Minibinder variants against a Bacteroidota nuclear transport factor 2 family protein

The target was a nuclear transport factor 2 family protein from Bacteroidota.

Target sequence: MRYNILTQIFVGYLLIIATSCNSGERSIDKDRMHTEVVQAMDGMVMAWNDQKLEEALSYYWNSPDLVWINRTGVDKGYQPIFDAYLQDFQDRSKMGTYTYKLLHEEVLGSNAVFTTIEWKITMAEDTIGGVSSFIWKKIDGRWVITKEHAS

Starting binder sequence: MRLDGSLDALILYARRNYSSSRRVFVRDRSGKERSMRLAELLRRYRAGEFTPEAVREALRAMLAA

Computed backbone of the complex, before any changes:
């Protein structure tokens, strides 16, 4: 009695289909998300240090819903921040050198990462710095900052 | 933050850490004290309406409060 090769393939094929039907849940690849967010943060800092102001600012969510929390309140919207920085750095050579240390990172879900950094910007002979927390989201295939709390 | 550093550094520090709506007090070129929002002060400074010394004094007072 000969078993048909088609019968063997058919049984194997059904197992593959059944596994695919049960894969509706997304797995969270925290290592990849960490790598991608660190790459986005490094890209933002590199753009700043290359005096590419518009490119650096493109790592912020271009939306009226962008949130910037600070010591005295909450500012909303990308455009007011963009306009302010463009005015301040019409001379791009004055932007200084941005460095940071990653203090904390936590994957919040399949498209959201929380980060905290200590940042420094050295401008001529002066250094300013602080601690910022970010909510990064993947929007249209790009990691962007949707919320920042600066202190 | 060093309060005796460059004004550009002080301005960037203020933008990152203080609300654009924060009230500030600045002395205009006629010597009269004005009240306005931080964002308005900085925009008008960049437009040439205030001296660097007046803006530094306004930001130092804001930071000290």
């Amino acid at each position: 009695m000969r078993y048909n090769i088609l019968t063997q393939i058919f049984v194997g094929y059904l197992l593959i289909i059944a596994t695919s039907c049960n894969s509706g849940e997304r797995s969270i690849d925290k290592d990849r998300m960490h790598t991608e967010v660190v790459q986005a943060m490094d890209g933002m800092v590199m753009a700043w240090n290359d005096q590419k102001l518009e490119e650096a600012l493109s790592y912020y969510w271009n939306s009226p819903d962008l949130v910037w929390i600070n010591r005295t309140g909450v500012d909303k919207g990308y455009q007011p921040i963009f306009d302010a920085y463009l005015q301040d750095f019409q001379d791009r050579s004055k932007m200084g050198t941005y460095t940071y240390k990653l203090l904390h990172e936590e994957v919040l879900g399949s498209n959201a990462v929380f980060t905290t950094i200590e940042w420094k910007i050295t401008m001529a002979e002066d250094t300013i710095g602080g601690v910022s927390s970010f909510i990064w989201k993947k929007i249209d295939g790009r990691w962007v900052i949707t919320k920042e709390h600066a202190s | 933050m060093r309060l005796d550093g460059s004004l550009d550094a002080l301005i960037l520090y203020a933008r990152r850490n203080y609300s654009s709506s924060r009230r500030v007090f600045v002395r205009d070129r006629s010597g009269k004290e004005r009240s306005m929002r931080l964002a308005e002060l900085l925009r008008r400074y960049r437009a040439g309406e205030f001296t660097p010394e007046a803006v530094r004094e306004a930001l130092r007072a804001m930071l000290a409060a």

All structures and binding effects here came from computational prediction, and none was measured.

The first variant was S19K. Binder loop residue S19 had hydrogen-bonded to target N70, T72 and D75 and lain against T72 and G73. The predicted consequence was weakened binding, so the starting design remained the parent sequence. The variant could not be placed reliably on the target. Lysine might have paired with D75, but was probably too long to replace serine's short-range hydrogen bond.

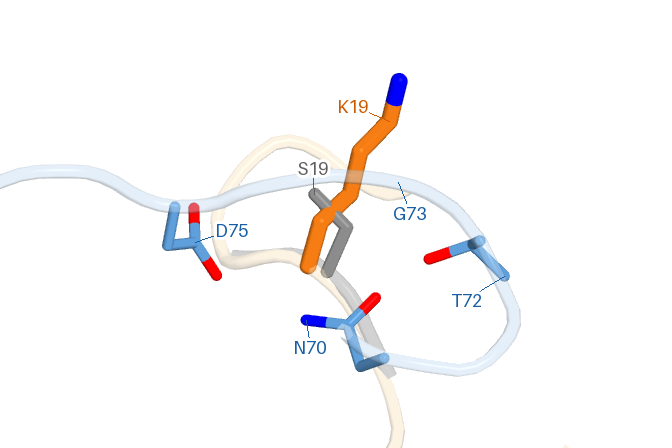
S19K is shown near target N70, T72, G73 and D75, with the old side chain gray, the new one orange and target residues blue. Here and below, any dashes link polar atoms that lie close in one sampled model; the discussion ignores those that don't recur across predictions.

N17F changed a residue in the binder's first helix whose only contact was a backbone-to-backbone hydrogen bond with target R71. According to the prediction, it made the binder better at holding the target, and the variant became the parent sequence. F17 kept that bond and added contacts with target R71, W119, A150 and S151. The ring probably covered a largely nonpolar patch that asparagine had left unused.

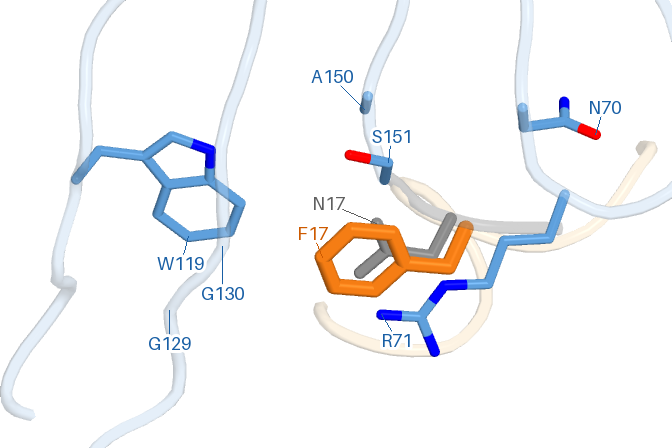
N17F is shown with target R71, W119, A150 and S151.

A9W/F17Y/R22G altered that phenylalanine, along with A9, which rested against target D126, and R22, which grazed target T72. The variant showed a large loss of predicted affinity and was dropped. No dependable pose emerged. Crowding at position 9, a buried hydroxyl at 17 or a looser loop at 22 could each have contributed.

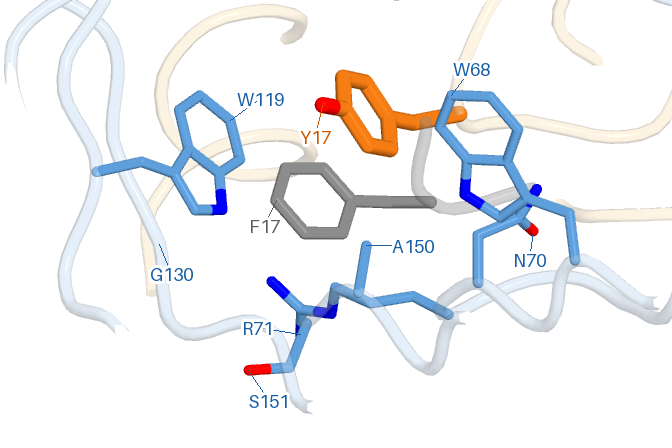
F17Y is shown with target N70, R71, W119 and A150.

R16F replaced a first-helix arginine that contacted target W68 and W119, formed a salt bridge with E148 and hydrogen-bonded to W68 through its backbone. It was a large loss for predicted binding and was not kept. The binder's placement became uncertain. In this parent sequence, a ring apparently could not make up for the lost charge pair.

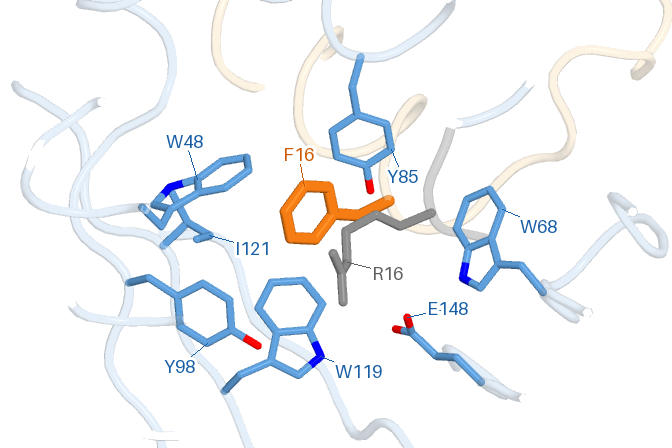
R16F is shown with target W48, W68, Y85, W119 and E148.

R22A shortened the binder loop residue that grazed target T72. Once it was made, the binder was expected to grip far more loosely than the parent sequence, which was retained. A22 still brushed T72 and binder S19 gained contact there, while binder R15 and R46 lost their close packing with target D88. The local contacts did not explain so large a drop.

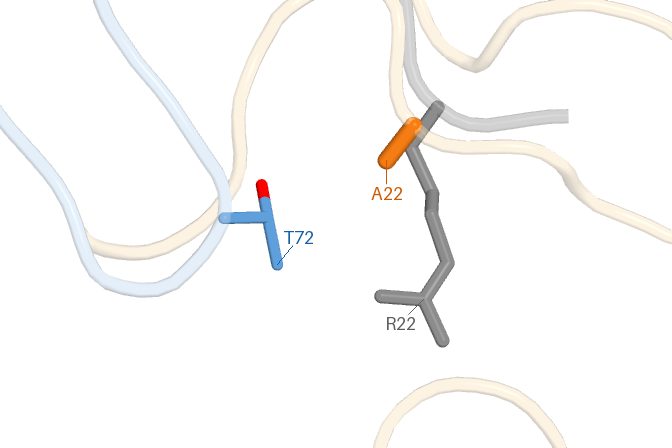
R22A is shown beside target T72.

M1L changed the binder's first residue, which had no stable contact with the target in this parent sequence. The variant was predicted to bind far less strongly and was discarded. L1 made no lasting contact either, and the only difference was that binder S19 touched target T72. The contacts offered no reason for the result.

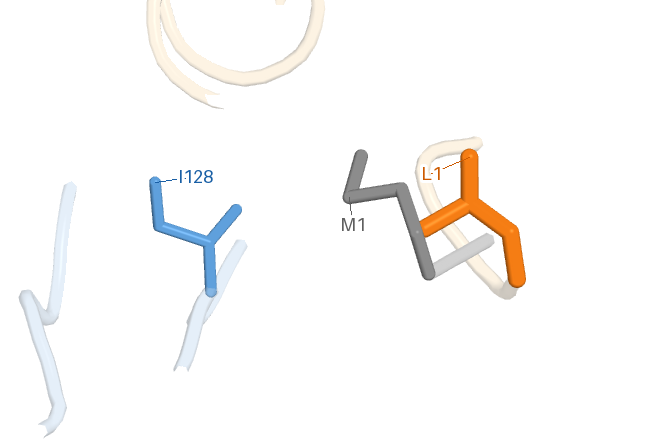
M1L is shown near target I128.

Y18R replaced a binder loop tyrosine lying against target T72. The computed consequence was greatly weakened binding, and the parent sequence stayed. The model found no convincing arrangement for the complex. A flexible, charged side chain may have been a poor substitute for a ring at this surface.

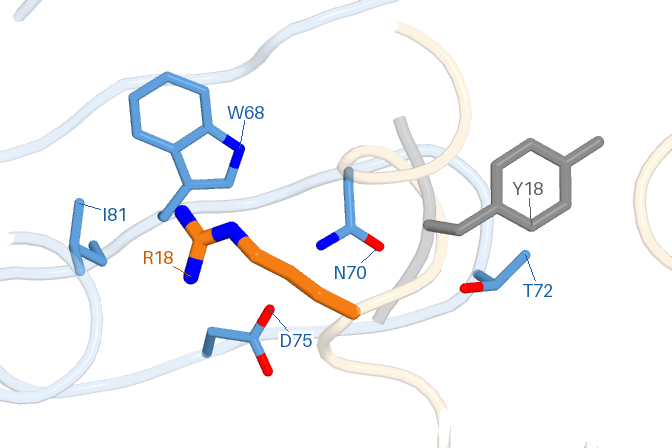
Y18R is overlaid on the earlier pose, with target W68, N70, T72 and D75.

S20P changed a loop serine that hydrogen-bonded to target D75 through both backbone and side chain. According to the prediction, the binder was no better or worse at holding the target, so the parent sequence was unchanged. Proline cannot donate either bond and instead met target A84. Binder D8, Y18 and S19 gained contacts with target K94, R71 and T72, respectively. Binder L12 lost contact with target Y85, R15 its packing with D88, and R16 its backbone bond to W68. These gains and losses seemed to cancel.

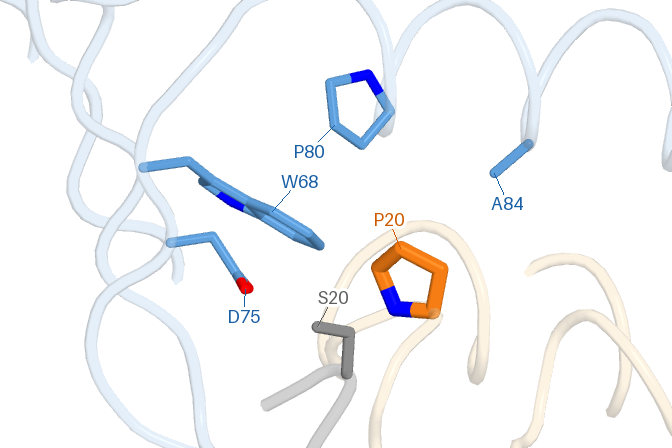
S20P is shown with target W68, D75, P80 and A84.

I11V trimmed a first-helix residue that only skimmed target D88. Predicted affinity was about equal to that of the parent sequence, and the substitution was not adopted. Valine skimmed D88 in the same way, suggesting that the extra carbon of isoleucine did little at the interface.

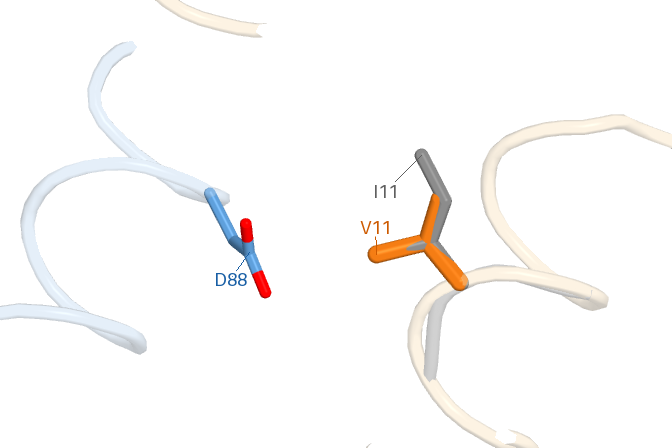
I11V is shown beside target D88.

A9L/R15E/F17M/R43T changed four helical positions. A9 had touched target D126, R15 had met A84 and formed a salt bridge with D88, F17 had covered the patch around W119, and R43 had made a backbone hydrogen bond to Q87. The set was a large loss for modelled binding and was dropped. It gave no trustworthy pose. Placing glutamate opposite target D88 was a plausible cause, though no substitution was isolated.

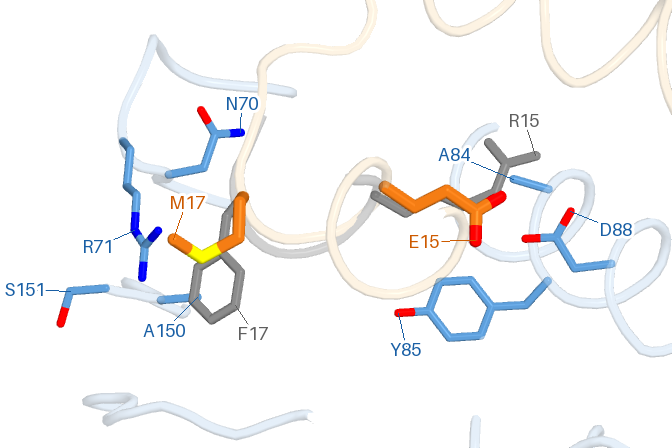
F17M and R15E are overlaid on the earlier pose, with target R71, A84, D88 and A150.

S20P/R22A/A65Q combined changes to the serine bonded to target D75, the arginine grazing target T72 and the binder's last residue, which had no regular target contact. With these made, the binder was expected to grip more tightly, and all three entered the parent sequence. P20 met target A84, A22 settled against T72, and Q65 remained off the interface. The other contacts shifted as they had with S20P alone, including the loss of the backbone bond from binder R16 to target W68. Since S20P alone had been neutral and R22A alone very unfavorable, the proline may have shaped the loop to suit alanine. A contribution from A65Q could not be excluded.

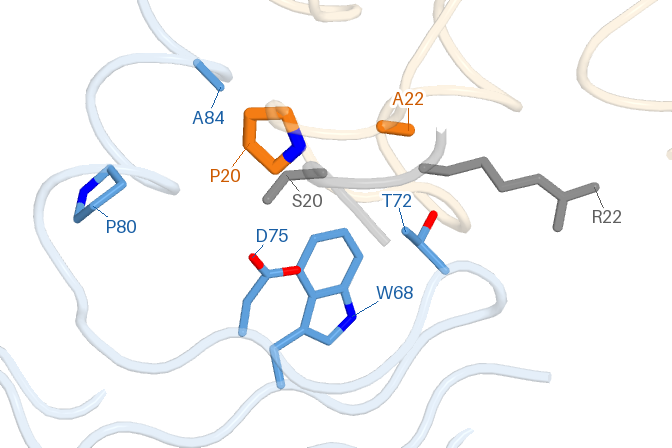
S20P and R22A are shown with target T72, D75, P80 and A84.

In A9D/L12F/S19N/R46P, the original A9 had touched target D126, and L12 had nestled among F89, I121, M123 and I128. S19 had hydrogen-bonded to target T72 and D75, while R46 had engaged Q87 and paired with D88. The variant was predicted to bind far less strongly than the parent sequence and was set aside. No reliable complex was obtained. Repulsion from target D126, crowding at binder positions 12 and 19, and a helix-disrupting proline in place of a salt bridge were all possible reasons.

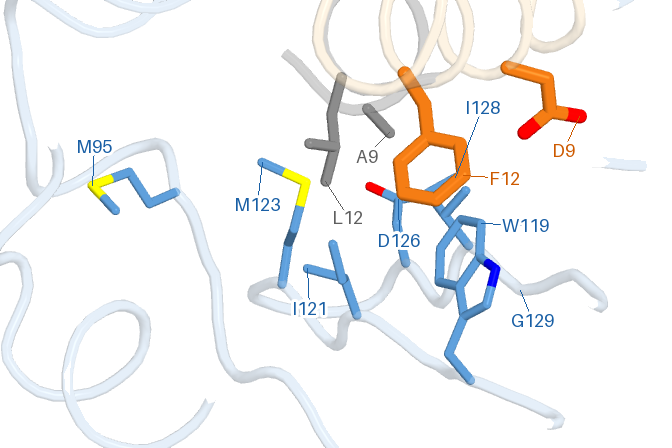
L12F and A9D are overlaid on the earlier pose, with target I121, M123, D126 and I128.

F17Y, this time alone, added a hydroxyl to the ring lying against target R71, W119, A150 and S151. The predicted consequence was sharply weakened binding, and F17 was retained. The binder had no well-defined position on the target. The site probably lacked room or a hydrogen-bond partner for the hydroxyl, which may also have affected the earlier variant containing F17Y.

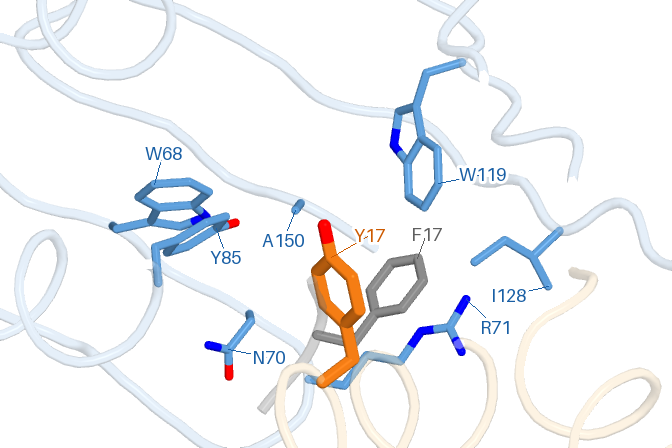
F17Y is shown with target W68, R71, W119 and A150.

S6D/D8E/Y18W/L42Y changed S6, which hydrogen-bonded to target D126, and D8, which formed a salt bridge with K94. It also changed Y18, then against target R71, and L42, which brushed D88. According to the prediction, the binder became much worse at holding the target, and the variant was dropped. It adopted a different pose, in which D6 touched target M123 and bonded to the backbone of A124, E125 and D126, but sat near the negative charge of D126. E8 touched K94 without the salt bridge, W18 stayed against R71, and Y42 had no persistent contact. Poorer charge pairing may have outweighed the new hydrogen bonds.

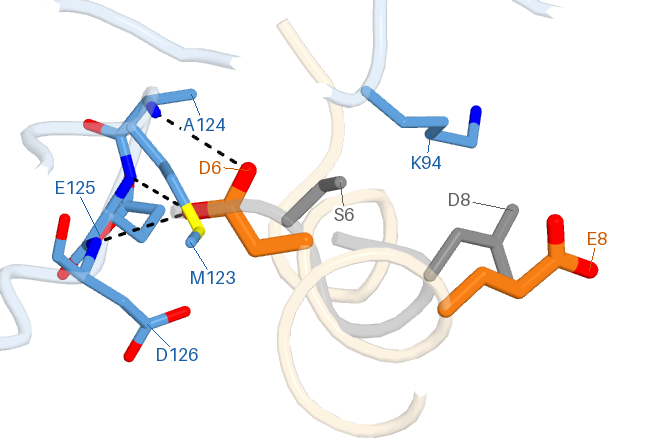
S6D and D8E are shown with target K94 and M123 through D126, with the old binder overlaid on the new pose.

In R16F/F17M/F25T/A39S, the outgoing R16 had touched target W119, hydrogen-bonded to Y85 and paired with E148. F17 had covered target R71, W119, A150 and S151, F25 had made no consistent contact, and A39 had just reached Q87. The variant gained predicted affinity and became the parent sequence. F16 sat among target W48, Y85, Y98, W119 and I121, M17 preserved the contacts of F17, and T25 stayed clear of the target. S39 made a backbone hydrogen bond to target Q87, while binder L12 reached M95 and R15 reached F89. R16F alone had fared badly in an earlier parent sequence, so the flexible methionine or the altered loop may have let the ring enter this aromatic pocket. No single substitution could be credited.

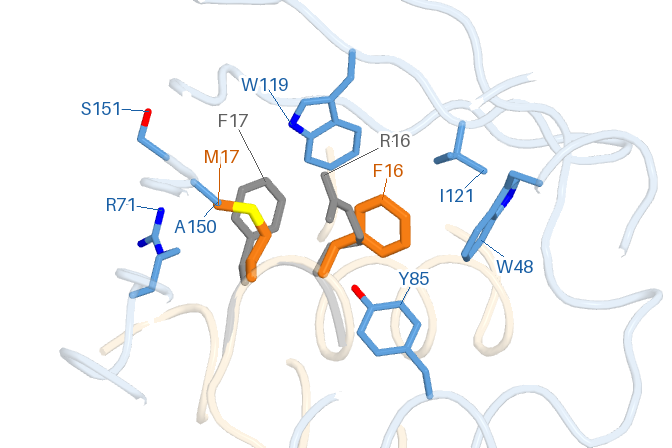
F17M and R16F are shown with target W48, R71, Y85, W119, I121 and A150.

S19Y replaced the serine that lay against target T72 and hydrogen-bonded to T72 and D75. It was a large loss for predicted binding and was not kept. The pose could not be established. As with lysine, a larger side chain probably could not fit while preserving the bond to D75.

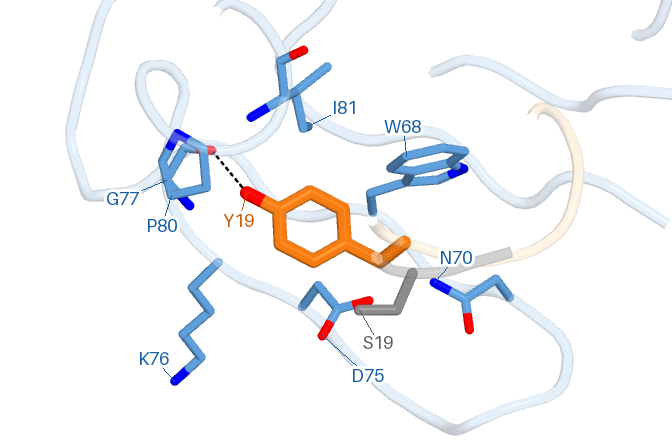
S19Y is shown with target W68, N70, D75, P80 and I81.

The best design overall carried R16F/N17M/S20P/R22A/F25T/A39S/A65Q relative to the start. It had a confidently modelled interface and was predicted to bind far better than the starting binder.

Final binder sequence: MRLDGSLDALILYARFMYSPSARVTVRDRSGKERSMRLSELLRRYRAGEFTPEAVREALRAMLAQ

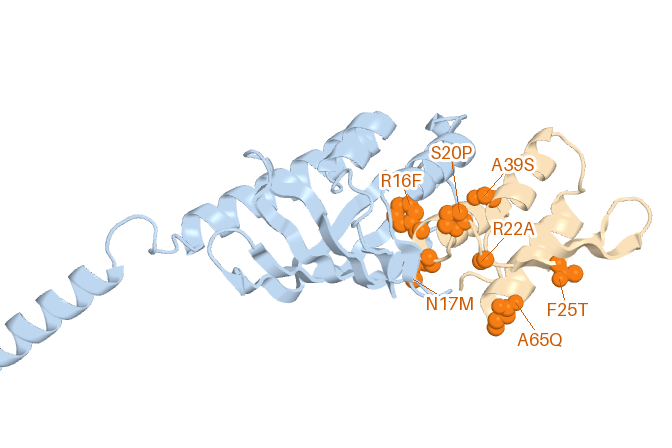
The whole final complex is shown with the target pale blue, the binder pale orange and side chains that differ from the start as orange spheres.

For this target, the predictions favored a nonpolar face on the binder's first helix. L12 met target F89, M95, I121, M123 and I128, and Y13 also touched I128. Position 17 suited phenylalanine or, in combination, methionine against target W119, A150 and S151, with its backbone bonded to R71. F16 filled the neighboring aromatic pocket, but was favored only alongside other substitutions.

Around that core, the favored designs kept a small hydrogen-bonding serine at 19 for target D75 and tyrosine at 18 beside R71, with P20 and A22 accepted together. Binder R15 paired with target D88, D8 with K94 and S6 with D126, while S39, R43 and R46 in the second helix met Q87. The predictions disfavored tyrosine at 17, arginine at 18, large residues at 19, and R16F or R22A alone in the parent sequence tested. Acidic residues facing target D88 or D126 also appeared worth avoiding, although that evidence came only from combined substitutions.